The target was a bacterial mRNA interferase.

Target sequence: MQAQSREPARGEVYLCEFDPARGSAQAGTRPAVIVERTAFASVRAKRHVLVAALSSSAKCERLPFCVPVEPGSGTGLRIRSYLNASHLHACSKDRLLRRLGSLPDETLAQVDEALQLMLHL

Starting minibinder sequence: SKEELRQEILKELFKLVVDERYQPTPMEDLALHTAYGKLEKNDPKKAYAYLNKASKLLVANMKKAKGERAKVLAEAYKKLKEIMRKTKELAAMQ

Folding the sequences together gives this model.
């Protein structure tokens, strides 16, 4: 019997269900980007993966750690969204409901810059 | 040899990061992932800086932890400190 599961990879966009008890963030189903290195994310025994939530709200647009993500281009997003690098989550792989697509390389590079800014080094 | 030490550190850090019991906070996790990348690029000085950031975040989480969780975090901290020591040693060889 062939293995049917597929592990997430860095830069992929998933529809995720966020736990209402986690931090101060509101619960809900939202798209999120896998920001964890694929080498770690692909380990089946590792049940959580580091993600950055996406929002359709432009409130963070002017912040240096906010990355606009355009719809289309293989992302699976229907509207312009924003990745706020300060909104990182350890998301259970069981809550990765559906793969929507992946970020273009240029957009993922902007995400890397924003994530490094959050580390303040 | 420098390369043998670097590969040893990478293996130890990989094992720490993928340990399902550990479950670092998101910023702690990001710092560890970044340090791993710096070691892959043979930049142990920068890797040490990120490992040090992760260790400070881990200490903060240990202060909140109780019972079995506290034991798990204490074990992760011991592993992280050893990884940091070896990374500093590697940096000194540069």
């Amino acid at each position: 019997m062939q293995a049917q599961s597929r592990e997430p990879a860095r830069g992929e966009v998933y529809l995720c269900e966020f736990d209402p008890a986690r931090g101060s963030a509101q619960a809900g189903t939202r798209p999120a980007v896998i920001v964890e290195r694929t080498a770690f994310a692909s380990v089946r025994a590792k049940r959580h993966v580091l993600v950055a939530a996406l929002s359709s709200s432009a409130k963070c647009e002017r912040l240096p750690f906010c990355v606009p993500v355009e719809p289309g281009s293989g992302t699976g997003l229907r509207i312009r969204s924003y990745l706020n690098a300060s909104h990182l989550h350890a998301c259970s792989k069981d809550r990765l409901l559906r793969r929507l697509g992946s970020l273009p390389d240029e957009t993922l590079a902007q995400v890397d810059e924003a994530l490094q800014l959050m580390l303040h080094l | 040899s420098k390369e043998e030490l670097r590969q040893e550190i990478l293996k130890e850090l990989f094992k720490l990061v993928v340990d399902e019991r550990y479950q670092p906070t998101p910023m702690e996790d990001l710092a560890l992932h970044t340090a791993y990348g710096k070691l892959e690029k043979n930049d142990p000085k920068k890797a040490y800086a990120y490992l040090n950031k992760a260790s400070k975040l881990l200490v903060a989480n240990m202060k909140k932890a109780k019972g079995e969780r506290a034991k798990v975090l204490a074990e992760a901290y011991k592993k992280l400190k050893e990884i940091m020591r070896k990374t500093k040693e590697l940096a000194a060889m540069q």

All structures and binding outcomes here were computed, not measured.

The first candidate was F14Y/E20K. In the binder's first helix, F14 lay against target A39, F40 and V43, while loop residue E20 touched target R47 and hydrogen-bonded to its backbone. Predicted binding after F14Y/E20K was greatly reduced. Y14 lost A39, and K20 traded R47 for target A45. A lysine beside the target's basic K46 and R47 was plausibly unwelcome, though either edit could have contributed.

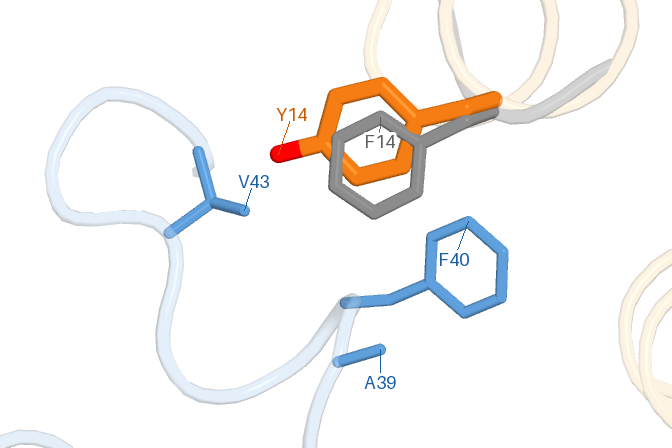
F14Y beside target A39, F40 and V43, with the old side chain gray, the new one orange and target residues blue. In every panel, a dashed line is a polar contact in that particular model; the text counts only contacts that most of the models share.

H33F changed a second-helix histidine that sat among target E36, R37, F40 and L50. This form was predicted to grip far less tightly than the start. F33 kept those neighbors and added target V35, but binder L30 lost target L50. The wholly nonpolar ring may have suited the nearby loop backbone poorly.

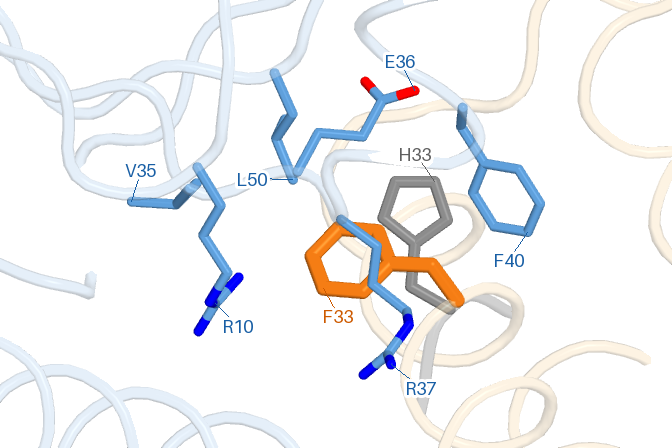
H33F with target V35, E36, R37, F40 and L50.

P26V replaced a proline early in the second helix that rested on target L88 and H89. When it was modeled, the complex was destabilized. V26 additionally reached target L50, but binder V18 lost target K46 and binder M27 lost target L119, suggesting that a local gain had disturbed the fit elsewhere.

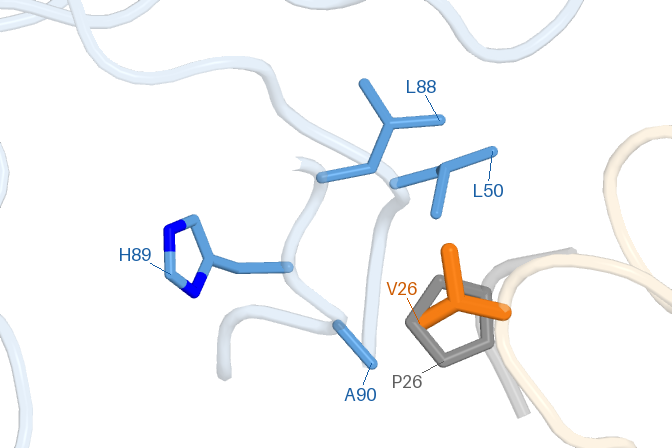
P26V with target L50, L88, H89 and A90.

E20L/K53I altered two binder residues that hydrogen-bonded to the target backbone, E20 at R47 and third-helix K53 at L119. The computed verdict was impaired binding. L20 only grazed target A45 and K46, while I53 still touched L119. Neither hydrocarbon side chain could supply the old hydrogen bond, a likely cost.

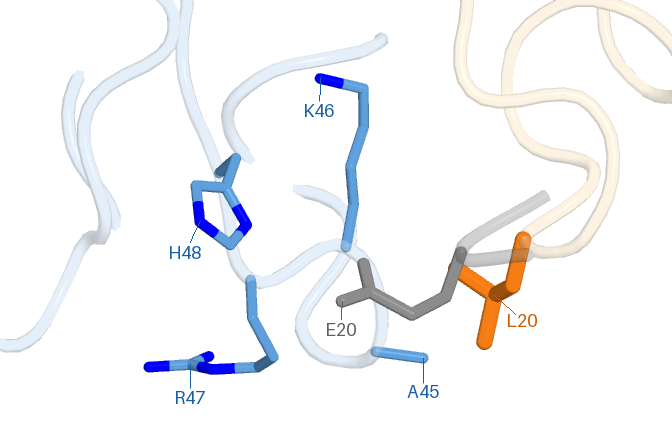
E20L with target A45, K46, R47 and H48.

F14V shrank the binder side chain spanning target A39, F40 and V43. This variant was expected to bind far more weakly than the running best, still the starting design. V14 reached only F40, and binder M27 lost target M118 and L119. New polar contacts from binder D29 and H33 apparently did not repay the lost packing in this setting.

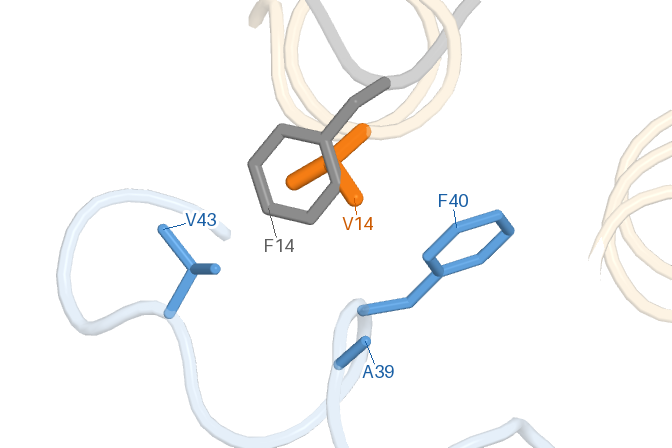
F14V with target A39, F40 and V43.

H33N put a small amide in place of the histidine touching target E36, R37, F40 and L50. Predicted binding improved, and this candidate became the running best. N33 gave up L50, which binder D29 now touched, and hydrogen-bonded to the backbone of R37. A compact polar group probably matched this target loop better than either ring had.

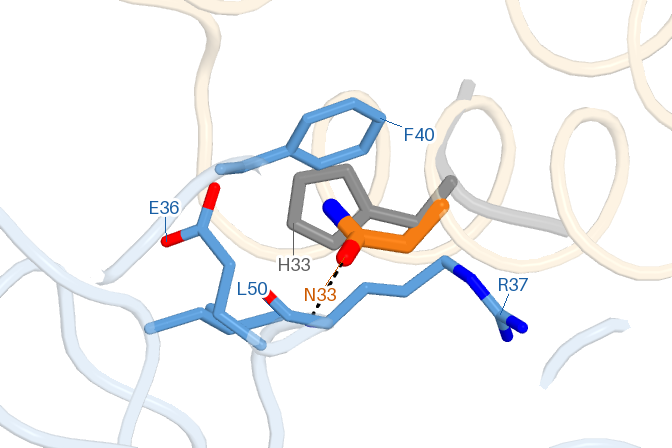
H33N with target E36, R37, F40 and L50.

With H33N carried forward, E82D shortened a fourth-helix residue that had no persistent contact with the target. The E82D form was predicted to hold on about as tightly. D82 also stayed clear of the interface, which presumably explained the indifference, and the edit was not kept.

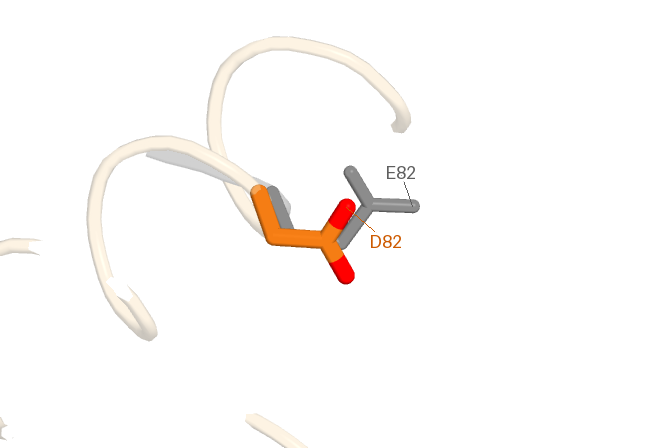
E82D, with no target residue near enough to draw.

Y36K replaced a second-helix tyrosine lying against target R37 and F40. The modeled complex was severely destabilized. The binder could not be placed reliably, leaving no new contacts to interpret. Removing an aromatic face and bringing a positive charge near R37 were both plausible causes.

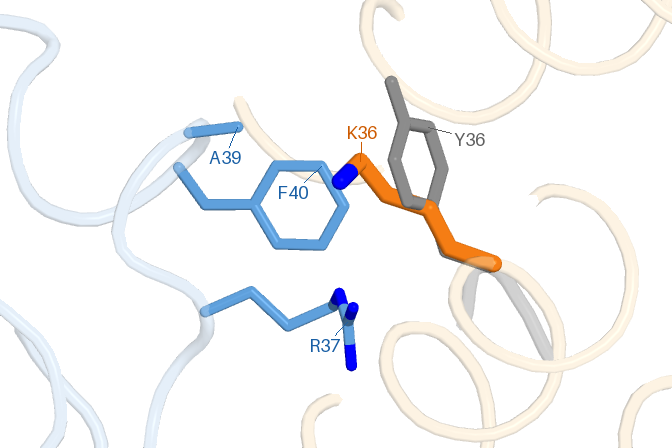
Y36K laid onto the earlier pose, with target R37, A39 and F40.

L30Q changed the second-helix leucine nestled among target L50, L88, L115 and L119. The prediction was a large impairment of binding. No dependable arrangement emerged, perhaps because an amide buried among leucines would shed water without finding hydrogen-bond partners.

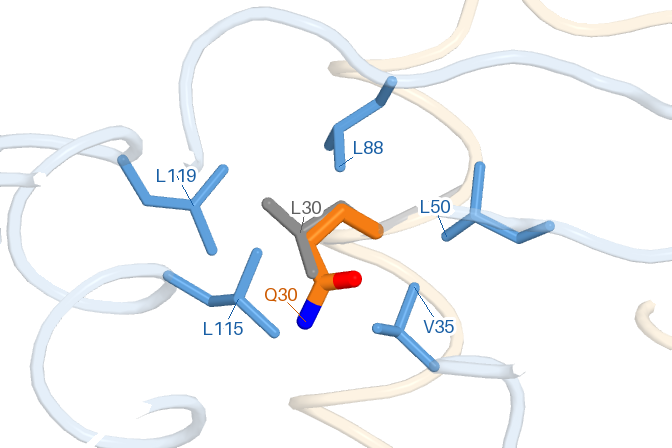
L30Q laid onto the earlier pose, with target L50, L88, L115 and L119.

L30Y/Y36R edited both the binder leucine in that cluster and the tyrosine on target R37 and F40. Compared with the running best, the variant was expected to bind much more weakly. Its position was again uncertain. Tyrosine may have been too bulky for the cluster, and arginine may have repelled R37, but the effects could not be separated.

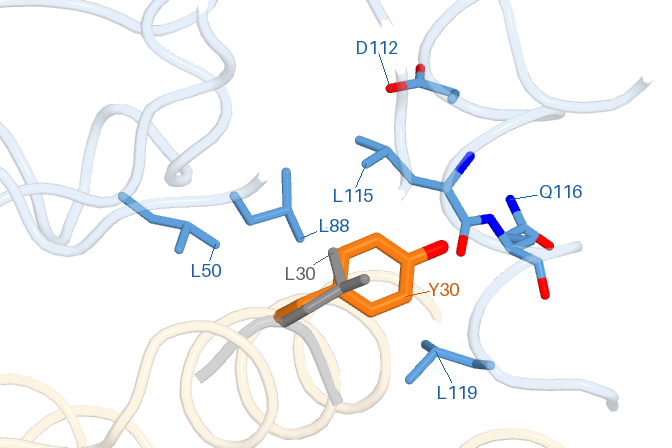
L30Y laid onto the earlier pose, with target L50, L88, L115 and L119.

V18T/P26D changed binder V18, which touched target F40, V43 and K46, and binder P26, on target L88 and H89. Computed binding fell sharply. T18 lost K46, D26 kept the proline's neighbors, and binder M27 slipped off target L119. These modest shifts hardly explained so large a drop, though placing a charge against L88 could have been costly.

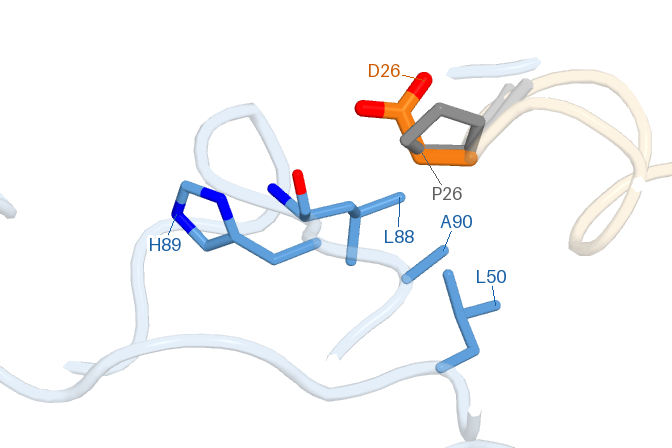
P26D with target L50, L88, H89 and A90.

N33W/Y50L replaced the asparagine bonded to the backbone of target R37 and a third-helix tyrosine on target L119 and L121. This form was predicted to grip far less tightly. The binder docked differently, with W33 against target L15 and T29, bonding to the latter's backbone, and binder L50 making no lasting contact. The indole probably could not fit where asparagine had sat.

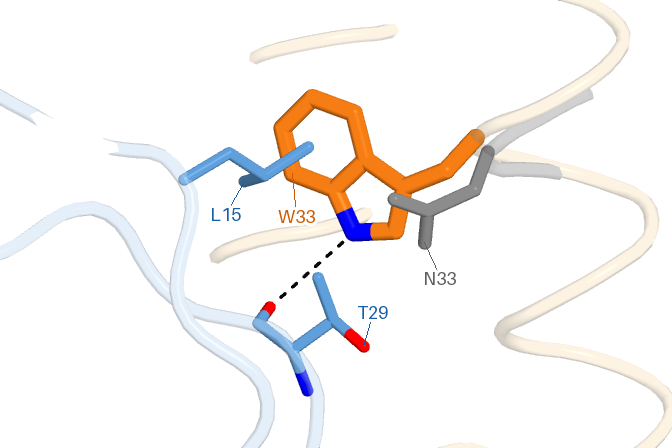
N33W with target L15 and T29, the old binder laid onto the new pose.

F14P/E40T exchanged the ring on target A39, F40 and V43 and the second-helix glutamate that formed a salt bridge with target R37. In the model, the complex was strongly destabilized. No trustworthy placement was found. Proline may have distorted the first helix, on top of the loss of the ring and the charge pair.

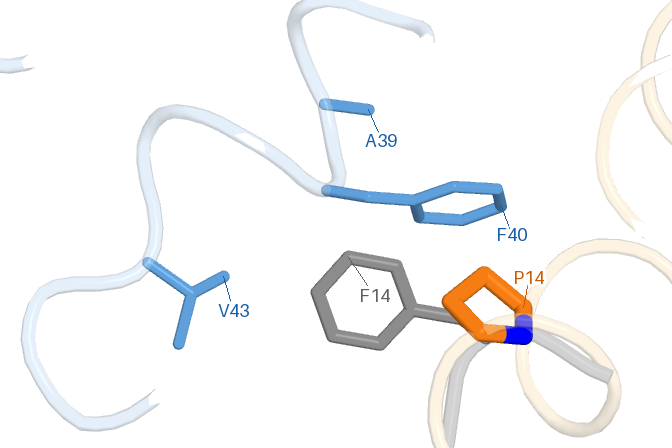
F14P laid onto the earlier pose, with target A39, F40 and V43.

E20K/K53E reversed two binder charges, at E20 on target R47 and at K53 on target L119. The computed verdict was weaker binding. K20 touched only target A45, and E53 merely brushed target L121. As with the earlier replacements of E20, the hydrogen bond to R47 disappeared, a likely contributor, although that position was never edited alone.

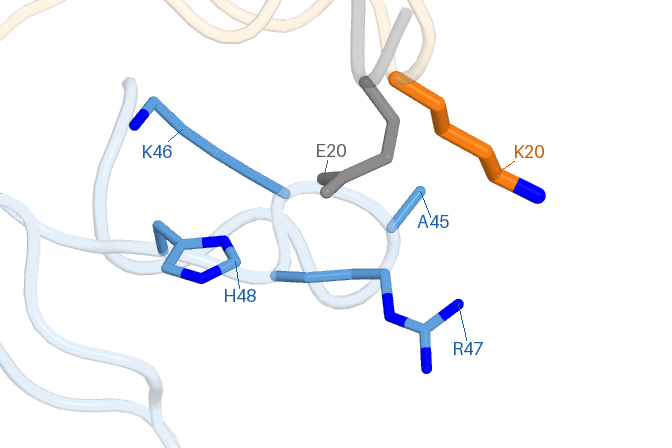
E20K with target A45, K46, R47 and H48.

A31M/Y50W enlarged binder A31, which skimmed target L119, and binder Y50, which lay on target L119 and L121. The variant was expected to bind much more weakly than the running best. M31 found no stable partner, W50 kept only L119, and distant binder E20 let go of target R47. The added bulk may have shifted the binder's seating.

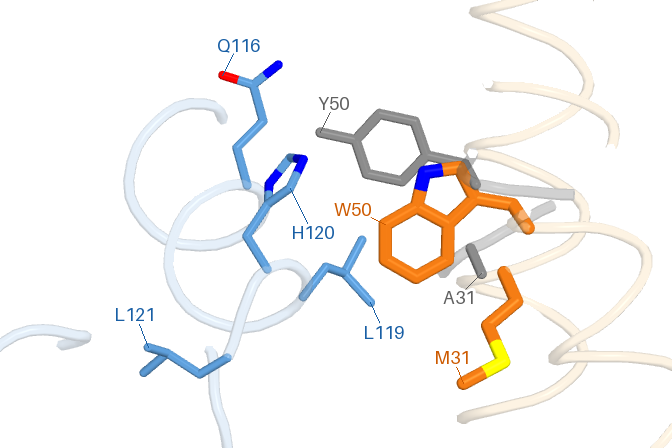
A31M/Y50W with target Q116, L119, H120 and L121.

F14V/Y36W combined a smaller residue at the site facing target A39, F40 and V43 with a larger ring at the one facing target R37 and F40. Predicted binding improved, and both edits joined H33N in the running best. V14 touched only F40, while W36 covered R37, A39 and F40. Binder T34 and K38 picked up target Q116, although binder E40 lost its salt bridge. The indole may have filled space vacated by F14, but F14V had previously been tried without N33, so the difference could not be assigned to tryptophan alone.

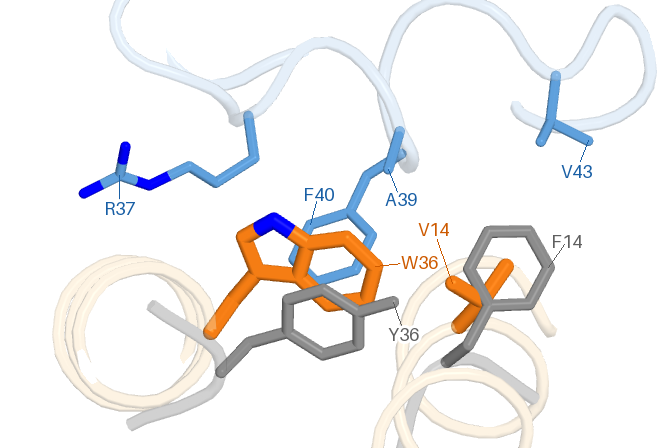
F14V/Y36W with target R37, A39, F40 and V43.

P26V/W36Y replaced the proline on target L88 and restored tyrosine where the indole covered target R37, A39 and F40. The modeled complex was essentially unaffected, and the running best stood. Both new residues kept those contacts, and binder E40 regained its salt bridge to R37, while binder T34 lost target Q116. Tyrosine now reached A39 too, suggesting that either aromatic could serve beside V14.

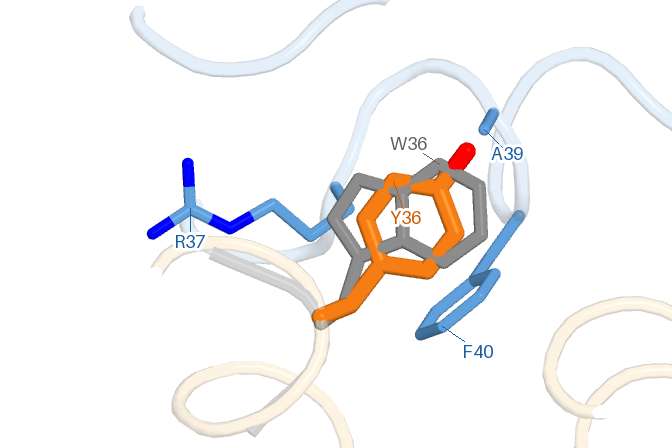
W36Y with target R37, A39 and F40.

V14Y/N33G changed the valine on target F40 and the asparagine that touched F40 and hydrogen-bonded to target E36 and R37. The prediction was severely impaired binding. The binder had no well-defined position. Glycine removed the amide and may have loosened the helix, while Y14 may have crowded binder W36.

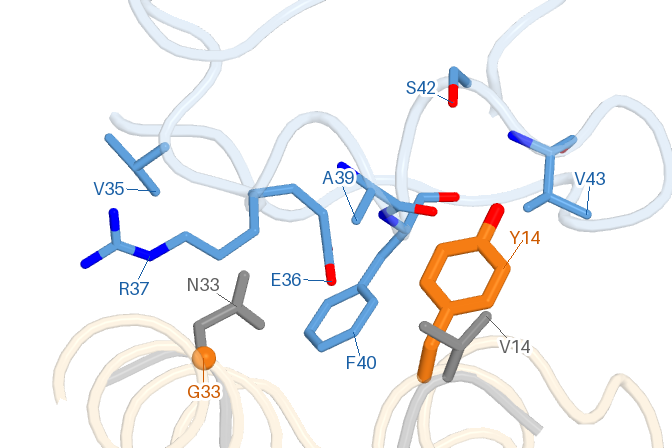
V14Y/N33G laid onto the earlier pose, with target E36, R37, A39, F40 and V43.

The best design overall was F14V/H33N/Y36W, predicted to bind far better than the start.

Final sequence: SKEELRQEILKELVKLVVDERYQPTPMEDLALNTAWGKLEKNDPKKAYAYLNKASKLLVANMKKAKGERAKVLAEAYKKLKEIMRKTKELAAMQ

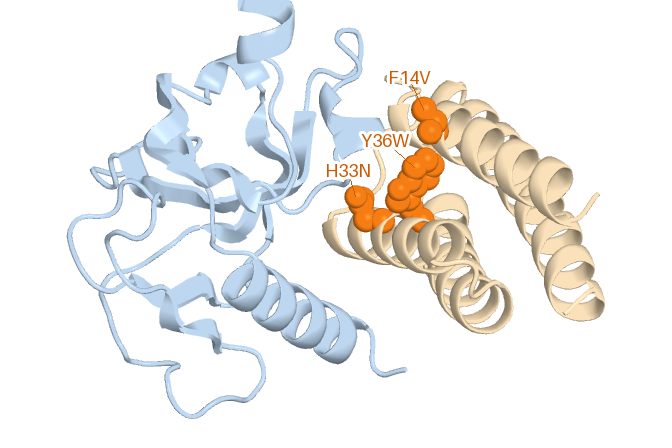
The final complex, with the target pale blue, the binder pale orange and side chains that differ from the start as orange spheres.

The predictions favored a binder that covered two hydrophobic patches and hydrogen-bonded to the neighboring loops. Binder L30 sat among target L50, L88, L115 and L119, with binder P26, M27, T34 and Y50 around that patch. Binder V14, V17, V18 and an aromatic at position 36 surrounded target F40, although valine at 14 fared well only in designs that also carried N33. That small amide, bonded to the backbone of target R37, was the only edit to help on its own. Binder E20 held the backbone of target R47, and binder K38 and Y50 bonded to target Q116.

On the binder, the predictions disfavored glutamine at 30, a bulky nonpolar ring at 33 and lysine at 36. Less directly, through paired edits, they argued against replacing E20, putting proline at 14 or a charge at 26, and enlarging positions 31 and 50 together.